A phenylalanine on a helix marks this site on the target, an EthD domain-containing protein. Around it lie small helical side chains, a hydrophobic stretch of strand, and loops carrying both positive and negative charges.

Target sequence: MPAIITVAYPRPSGEVKFDLQYYLDKHMPLVSKTWGPSGLKSWTITEHSEGPYVIQAILQWESAGAFGTAAATEGGKEIFADVPNFTDLQPIVLTGEVKGTWSA

Starting antibody Fv: VH: QVQLQQSGPRLVRPSQTLSLTCAISGDSVTSKAAAWSWIRQSPSRGLEWLGRTRYFYTWKNEYAVSVKSRITVNPDTSRNQFTLQLNSVTPEDTALYYCARETRGFLIGGFDYWGQGTLVTVSS VL: QSALTQPASVSGSPGQSITISCTGTSSDVGYSPQVTWYQQHPDKAPKVLLYYVSIRASGVSSRFSGSKSGNTASLTISGLQAEDQADYHCSSPVNQDTLVFGGGTKLTVL

Here is the predicted structure of the unmutated complex.
């Protein structure tokens, strides 16, 4: 079953420190290079001006199992260890099986 | 390899300040990938996180609500160490005190390196 | 913030599976995916078993697994062995700033 993995960075009580340039130019390309061969199909990044999250990543995966397998590899650990290079925020992860889609 | 070495007195009188030091080798107290915490353990309360100091372009400290009025955790970059100060101690502060490295990042976590522990007794 | 709730003790026989629960609130376990499990043998510091609910730390046997549903995280140990006899602790962040441990569970292997 295709899956969507949502990674969301919570809005802190104080100053937001999130280097979006590094995230888009360095971190997400590392993600593409590392996980594209393992079942990652696309990613979309949103920045939120208000609400409980400041940055959201939407990752389309071939399956939730493919993400779980890829996340457990050394390549996955490299991706996770890169987070302090752009933020001190501790992200949350939501894993969802796709139950429907529509496109215009 | 990362090692954390604790030092400080084992006996403290009520109303005094408990002070402990944690020396770091194999990593830097200024690492953006880590935070540096104090945790204590007692039979009645189990493990209790007390507070941390961490560096992300500036120094930040976070403290447990139960001790926030009495605690300070300070880094010492020149000696690559961090300290605990807990003011106005009572016998309820008797515990085994640990320093620990908290890993920071995505899908990486937990206190992966711990000091050897210091049993601190607060009594007359 | 109150300690996370764990059973005080759990027991099992070699080869069996056991589960240890860790129950919090919507502000900690129910909100954060960053639940961590520790194993602690007598007179030793805790050692990370699982982090992020279900990811095994380096060198941890696949007999250890984790899950979370609502405000409760669970550690499951399959194929129970004598060396699994230890104390087990969970932890969760409370918001972005602080964290809390569970009360601890003593596992006895009969």
């Amino acid at each position: 079953m295709p899956a969507i993995i949502t990674v969301a960075y919570p809005r802190p009580s104080g100053e937001v420190k999130f280097d979006l340039q590094y995230y888009l130019d360095k971190h997400m390309p590392l993600v593409s290079k590392t996980w594209g061969p393992s079942g990652l199909k696309s990613w979309t990044i949103t920045e939120h001006s208000e609400g409980p999250y400041v940055i959201q990543a939407i990752l389309q995966w071939e399956s939730a199992g493919a993400f779980g397998t890829a996340a457990a590899t050394e390549g996955g650990k490299e991706i996770f260890a890169d987070v302090p290079n752009f933020t001190d925020l501790q992200p949350i992860v939501l894993t969802g099986e796709v139950k429907g889609t529509w496109s215009a | 390899q990362v090692q954390l070495q604790q030092s400080g007195p084992r006996l403290v009188r009520p109303s005094q300040t408990l002070s402990l030091t944690c020396a770091i080798s194999g990593d830097s107290v200024t690492s953006k990938a880590a935070a540096w915490s104090w945790i204590r353990q007692s039979p009645s309360r189990g493990l209790e996180w007390l507070g941390r100091t961490r560096y992300f372009y500036t120094w930040k400290n976070e403290y447990a609500v139960s001790v926030k009025s009495r605690i300070t955790v300070n880094p010492d970059t020149s000696r690559n160490q961090f300290t605990l100060q807990l003011n106005s101690v009572t016998p309820e502060d008797t515990a085994l005190y640990y320093c620990a490295r908290e890993t920071r990042g995505f899908l990486i976590g937990g206190f992966d390196y711990w000091g050897q522990g210091t049993l601190v007794t607060v009594s007359s | 913030q109150s300690a996370l709730t764990q059973p005080a003790s759990v027991s099992g026989s070699p080869g069996q599976s056991i589960t240890i629960s860790c129950t919090g609130t919507s502000s900690d376990v129910g909100y954060s995916p960053q639940v961590t499990w520790y194993q602690q043998h007598p007179d030793k510091a805790p050692k990370v078993l699982l982090y992020y609910v279900s990811i095994r730390a380096s060198g941890v046997s696949s007999r250890f697994s984790g899950s979370k549903s609502g405000n409760t995280a669970s550690l499951t140990i399959s194929g129970l062995q004598a060396e699994d006899q230890a104390d087990y602790h969970c932890s969760s962040p409370v918001n972005q700033d602080t964290l809390v441990f569970g009360g601890g569970t003593k596992l006895t292997v009969l």

All structures and binding outcomes here are computed, and none is measured at the bench. Binder residues are labelled heavy or light, and all others belong to the target. Numbering is sequential along each chain.

## Trial 1

With heavy Phe56Met and light Asp97Thr applied, predicted binding is greatly reduced. In the starting design, heavy Phe56 of CDR-H2 rests against target Lys17, Pro84, Thr87 and Asp88, while light Asp97 of CDR-L3 only grazes Ser13. The variant cannot be placed reliably. Losing the ring is the likelier cause, though neither substitution is tested alone.

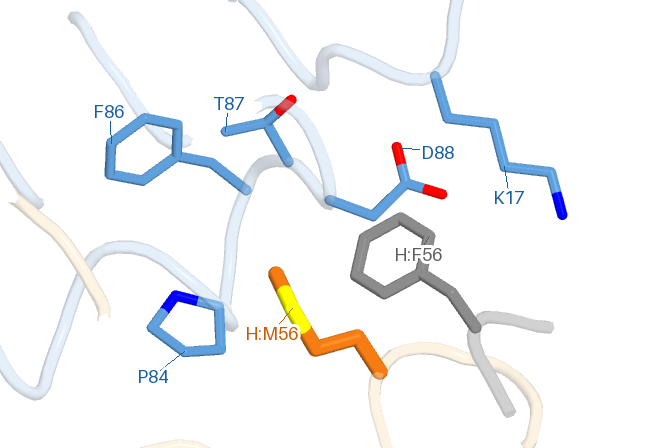
Heavy Phe56Met beside target Lys17, Pro84 and Asp88, with the old side chain gray, the new one orange and target residues blue. Each close-up shows one of several predicted models, with close polar atoms joined by dashes; the description keeps to bonds found in a majority of the models.

## Trial 2

Heavy Thr58Trp with light Gln96Tyr is predicted to be highly detrimental relative to the running best. Heavy Thr58 of CDR-H2 hydrogen-bonds to Lys17, and light Gln96 of CDR-L3 touches Pro10 and bonds to the Gln90 backbone. No dependable pose emerges, perhaps because bulky rings fit these polar contacts poorly.

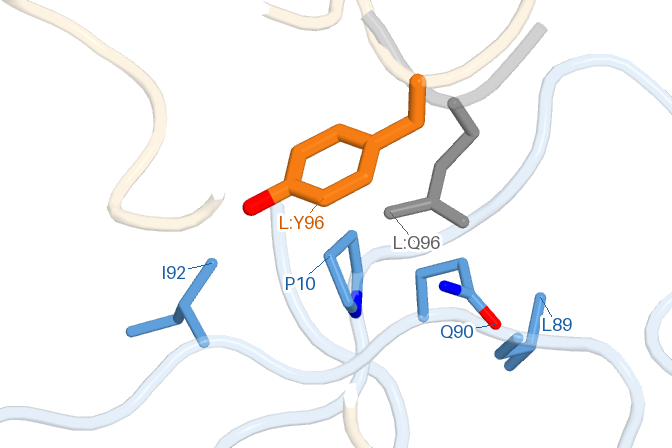
Light Gln96Tyr, overlaid on the earlier pose, near target Pro10 and Gln90.

## Trial 3

By the model's reckoning, the heavy Phe56Asn, light Tyr52Arg variant is a much weaker binder than the running best. It gives up both the CDR-H2 ring and a CDR-L2 tyrosine that lies against Val93 and bonds to its backbone. Its placement is uncertain, but polar replacements plausibly suit neither surface.

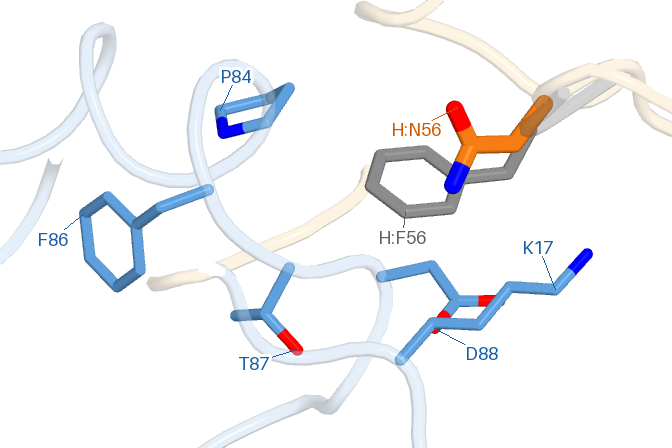
Heavy Phe56Asn, overlaid on the earlier pose, near target Lys17, Pro84 and Asp88.

## Trial 4

For heavy Lys32Leu with light Gln96Ser, computed binding strength shrinks. Heavy Lys32 of CDR-H1 merely brushes Pro84, whereas light Gln96 engages Pro10 and Gln90. Serine may be too short to reach them, although there is no trustworthy pose to check.

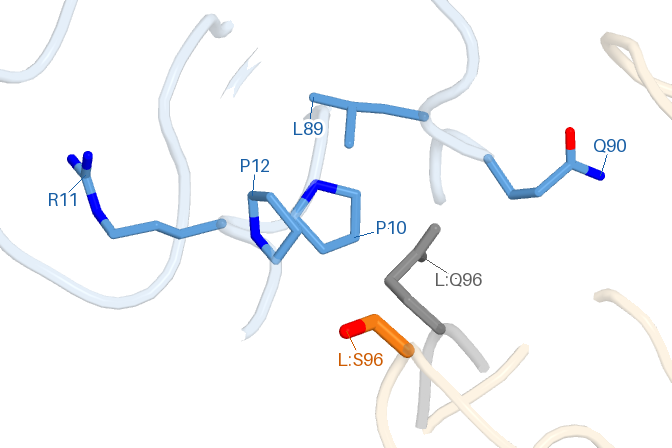
Light Gln96Ser near target Pro10 and Gln90.

## Trial 5

Carrying heavy Thr30Ser and heavy Ile108Ala, the binder is expected to bind like the running best. Neither original residue, in CDR-H1 and CDR-H3 respectively, holds a stable contact. Heavy Ala108 skims Gln90, which gains a hydrogen bond from the heavy Gly105 backbone but loses its packing with light Gln96. These shifts may cancel, and the starting design stays.

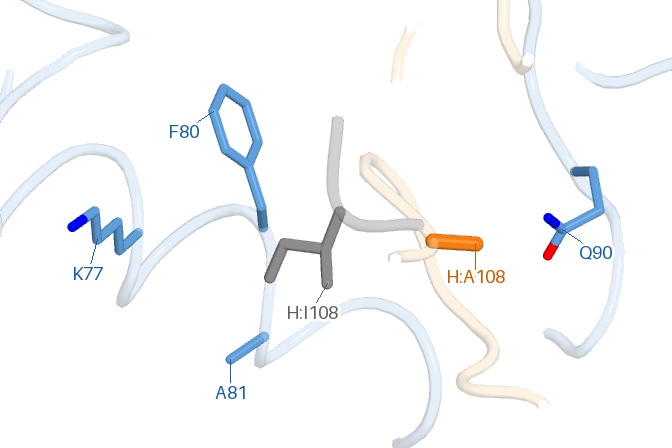
Heavy Ile108Ala near target Phe80, Ala81 and Gln90.

## Trial 6

With heavy Phe106Gly and heavy Ile108Leu applied, predicted binding is greatly enhanced. Heavy Phe106 of CDR-H3 contacts Val7, Phe80, Val83, Pro91 and Val93, and glycine keeps little of that. However, heavy Leu108 now meets Phe80 and Ala81, and heavy Leu107 extends to Val93. Removing the ring may let both leucines settle onto the hydrophobic surface. The two substitutions carry forward.

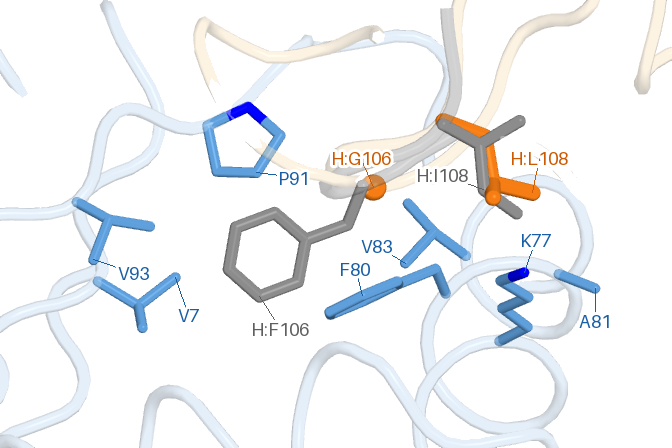
Heavy Phe106Gly and Ile108Leu near target Phe80, Ala81, Val83 and Val93.

## Trial 7

Heavy Leu107Glu is predicted to be severely detrimental relative to the running best. The leucine spans Phe80 and Val93, and the glutamate variant finds no convincing pose. The probable reason is the cost of putting a charge against two nonpolar side chains.

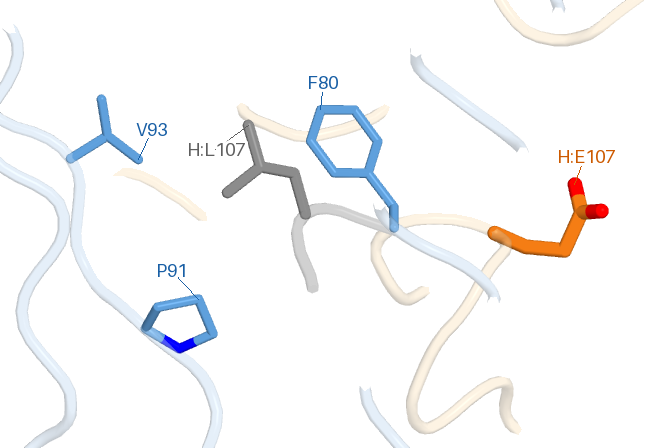
Heavy Leu107Glu, overlaid on the earlier pose, near target Phe80, Pro91 and Val93.

## Trial 8

By the model's reckoning, the heavy Thr58Asp, heavy Gly109Ser variant is a stronger binder than the running best. Heavy Asp58 turns what is by now a faint contact with Lys17 into a salt bridge, despite the like charge of nearby Glu15. Heavy Ser109 of CDR-H3 adds a hydrogen bond to Gln90, while heavy Leu108 leaves Ala81. Either new polar contact could explain the gain, and both substitutions are kept.

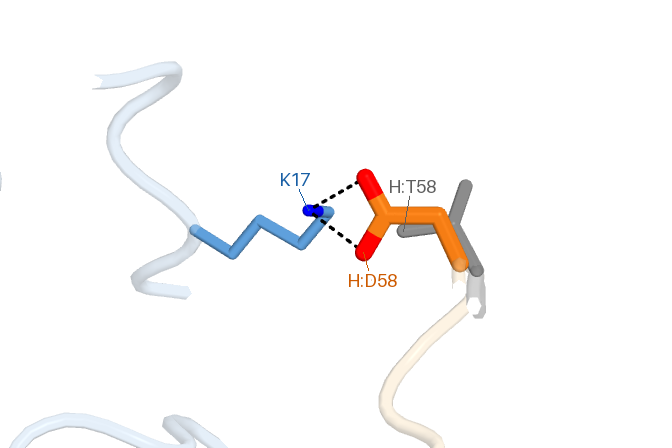
Heavy Thr58Asp beside target Lys17.

## Trial 9

For heavy Phe56Asn with light Tyr31Met, modelled binding strength shrinks sharply. The asparagine bonds to the Pro84 and Thr87 backbones but retains packing only with Asp88. Light Met31 of CDR-L1 loses the tyrosine's slight contact with Tyr53 and Ile92, and heavy Ala33 comes off Pro84. The new hydrogen bonds apparently cannot repay these losses.

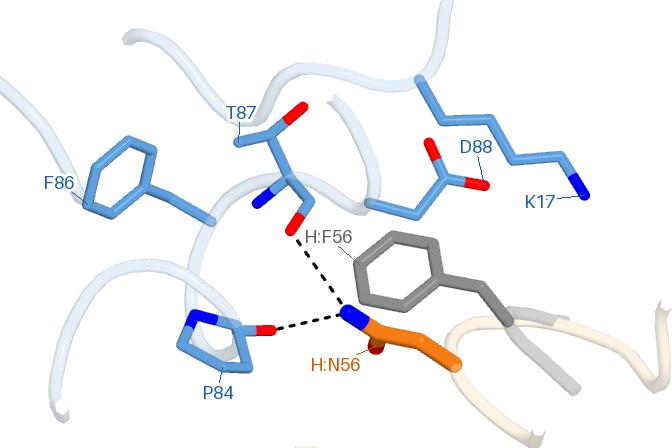
Heavy Phe56Asn near target Pro84, Thr87 and Asp88.

## Trial 10

Carrying heavy Gly105Leu, the binder is predicted to bind better than the running best. This CDR-H3 glycine hardly reaches the target helix, whereas leucine lies across Ala81 and Pro84. The added nonpolar contact seems to outweigh losing the bond from heavy Ser109 to Gln90 and the contact of light Gln96 with Pro10. The substitution carries forward.

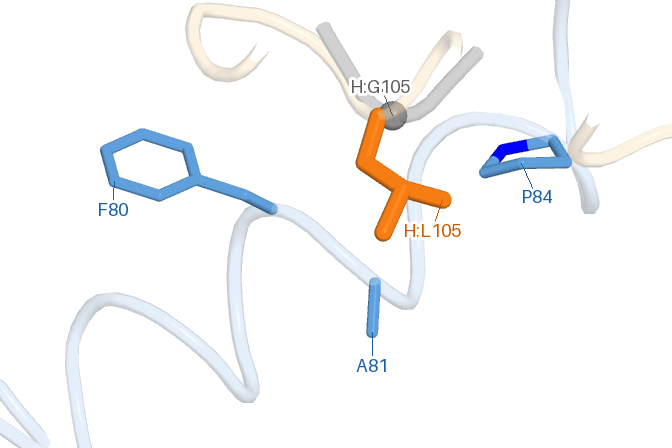
Heavy Gly105Leu near target Phe80, Ala81 and Pro84.

## Trial 11

With heavy Leu105Ile and light Pro33Trp applied, computed binding is reduced. Isoleucine still covers Ala81 and Pro84, and the CDR-L1 tryptophan grazes Val93 just as proline does. The contacts do not explain the decline.

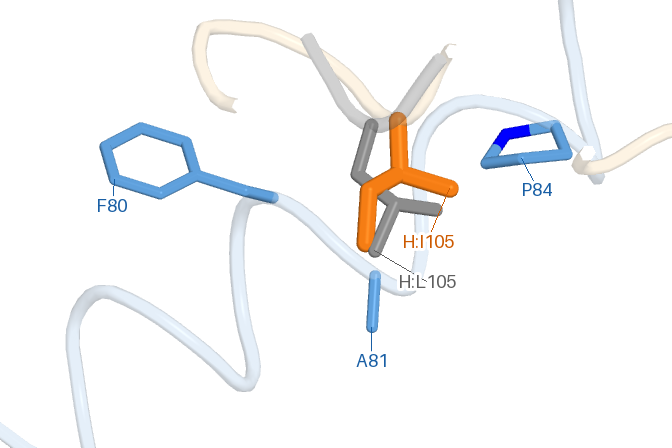
Heavy Leu105Ile near target Phe80, Ala81 and Pro84.

## Trial 12

Heavy Leu105Gly with light Pro33Leu is expected to be about neutral for binding. Glycine surrenders the packing on Ala81 and Pro84, but light Leu33 settles against Val93 and heavy Ser109 regains Gln90. Since glycine alone fares worse than leucine here, light Leu33 probably compensates. The running best is unchanged.

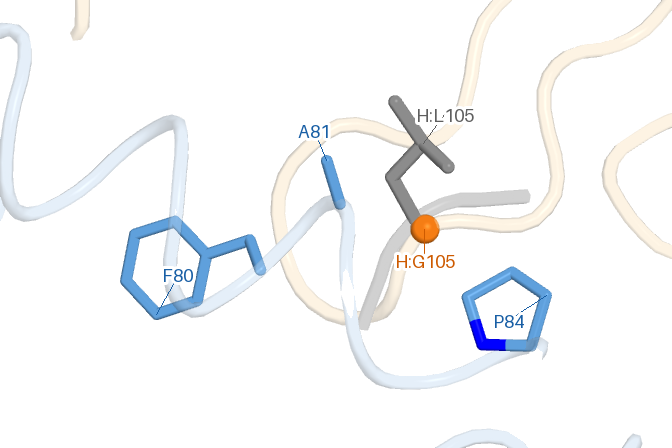
Heavy Leu105Gly near target Phe80, Ala81 and Pro84.

## Trial 13

By the model's reckoning, the heavy Asp58Trp, heavy Leu108Val variant is far weaker than the running best. Tryptophan cannot form the salt bridge to Lys17, and valine may fall short of Phe80. Without a reliable pose, both explanations remain tentative.

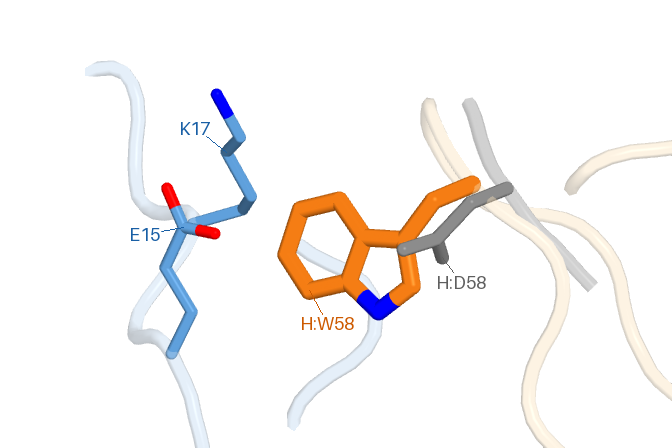
Heavy Asp58Trp near target Glu15 and Lys17.

## Trial 14

For heavy Phe56Tyr, predicted binding strength persists. Tyrosine preserves the ring's contacts and adds hydrogen bonds to the Pro84 and Thr87 backbones, while light Tyr52 gains contact with Val93. The ring seems to be what matters, with the bonds perhaps only repaying the hydroxyl's lost water. The running best keeps phenylalanine.

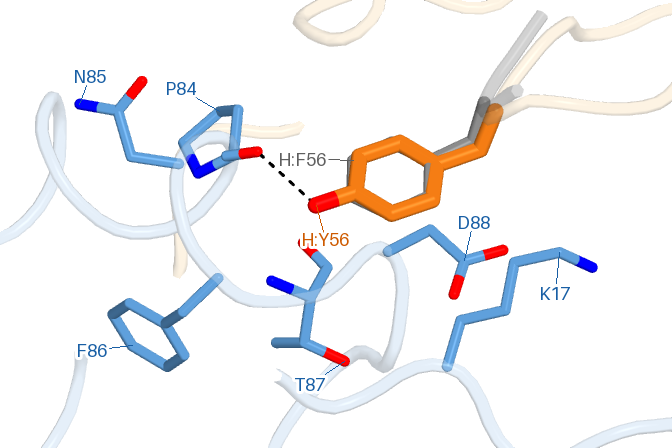
Heavy Phe56Tyr near target Lys17, Pro84, Thr87 and Asp88.

## Trial 15

Carrying heavy Gly106Phe and heavy Leu107Phe, the binder is expected to bind worse than the running best. Heavy Phe106 recovers its original contacts, heavy Phe107 additionally reaches Phe67 and Ala71, and heavy Ser109 bonds to Gln90. Yet light Ile55 of CDR-L2 loses Ala72, suggesting that the two rings hold other parts of the binder away.

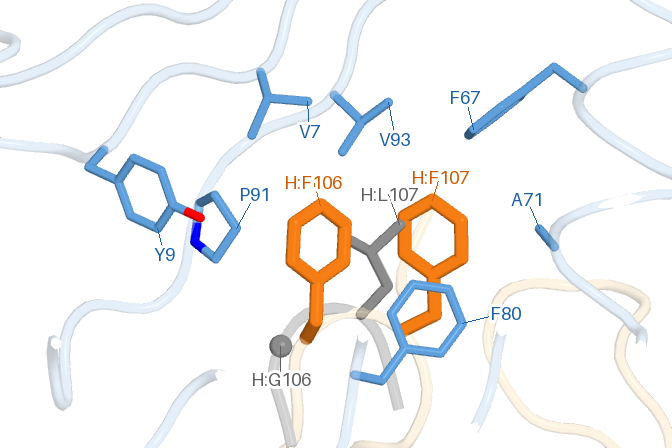
Heavy Gly106Phe and Leu107Phe near target Val7, Phe67, Phe80 and Val93.

## Trial 16

With heavy Leu105Ile and heavy Leu108Asn applied, modelled binding is greatly reduced. Isoleucine keeps Ala81 but loses Pro84, and asparagine leaves Phe80. Light Tyr31 and light Ile55 also lose packing. New bonds from heavy Arg104 and heavy Ser109 to Gln90, and light Pro33 meeting Ile92, seemingly cannot replace the nonpolar cover on the helix.

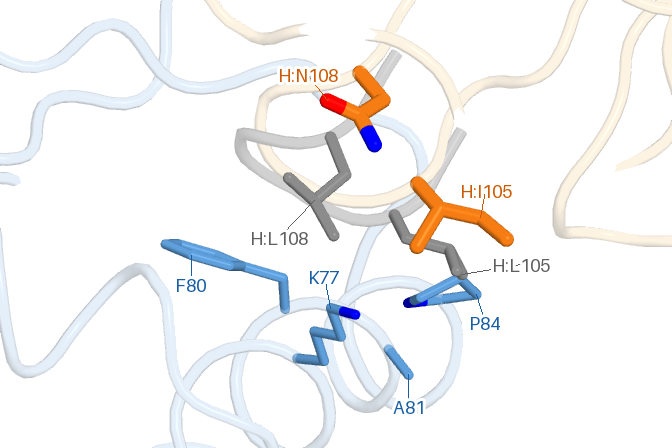
Heavy Leu105Ile and Leu108Asn near target Phe80, Ala81 and Pro84.

## Trial 17

Heavy Lys60Asn with heavy Leu107Asp is predicted to be strongly detrimental relative to the running best. The first removes a CDR-H2 positive charge near Lys17, and the second replaces the leucine on Phe80 and Val93 with an acid. The pose is unresolved, but the earlier glutamate result points toward heavy Asp107.

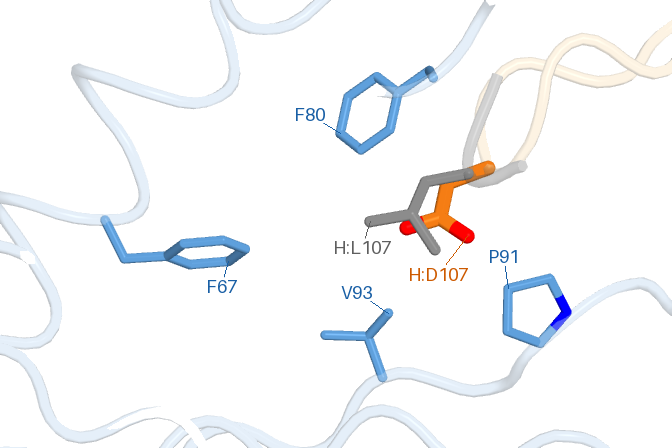
Heavy Leu107Asp near target Phe80 and Val93.

## Final design

The overall best comes from trial 10 and carries heavy Thr58Asp, Gly105Leu, Phe106Gly, Ile108Leu and Gly109Ser, with the light chain unchanged. It is predicted to bind far better than the start, through a confidently modelled interface.

Final sequence: VH: QVQLQQSGPRLVRPSQTLSLTCAISGDSVTSKAAAWSWIRQSPSRGLEWLGRTRYFYDWKNEYAVSVKSRITVNPDTSRNQFTLQLNSVTPEDTALYYCARETRLGLLSGFDYWGQGTLVTVSS VL: QSALTQPASVSGSPGQSITISCTGTSSDVGYSPQVTWYQQHPDKAPKVLLYYVSIRASGVSSRFSGSKSGNTASLTISGLQAEDQADYHCSSPVNQDTLVFGGGTKLTVL

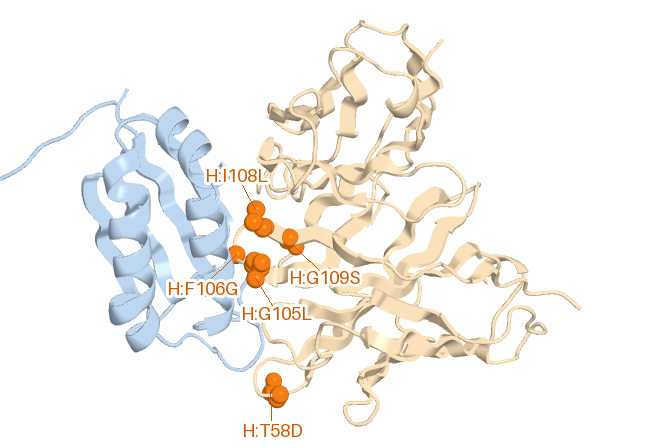
The final complex, with the target pale blue, the binder pale orange and side chains that differ from the start as orange spheres.

The predictions favor leucines at heavy 105, 107 and 108, covering target Phe80, Ala81, Pro84 and Val93, together with glycine at heavy 106. In CDR-H2 they favor phenylalanine or tyrosine at heavy 56, and aspartate at heavy 58 facing Lys17, though that gain is shared with heavy Ser109. Supporting contacts include the heavy Arg54 salt bridge to Asp88, light Tyr31 on Tyr53 and Ile92, light Gln34 on the Pro91 backbone, and light Ile55 on Ala71 and Ala72.

The clearest thing to avoid is an acid at heavy 107. Paired substitutions also argue against losing the ring at heavy 56, and against tryptophan at heavy 58, isoleucine at heavy 105, asparagine at heavy 108, or phenylalanines at both heavy 106 and 107. Overall, the predictions favor well-fitted nonpolar packing over sheer bulk or extra hydrogen bonds.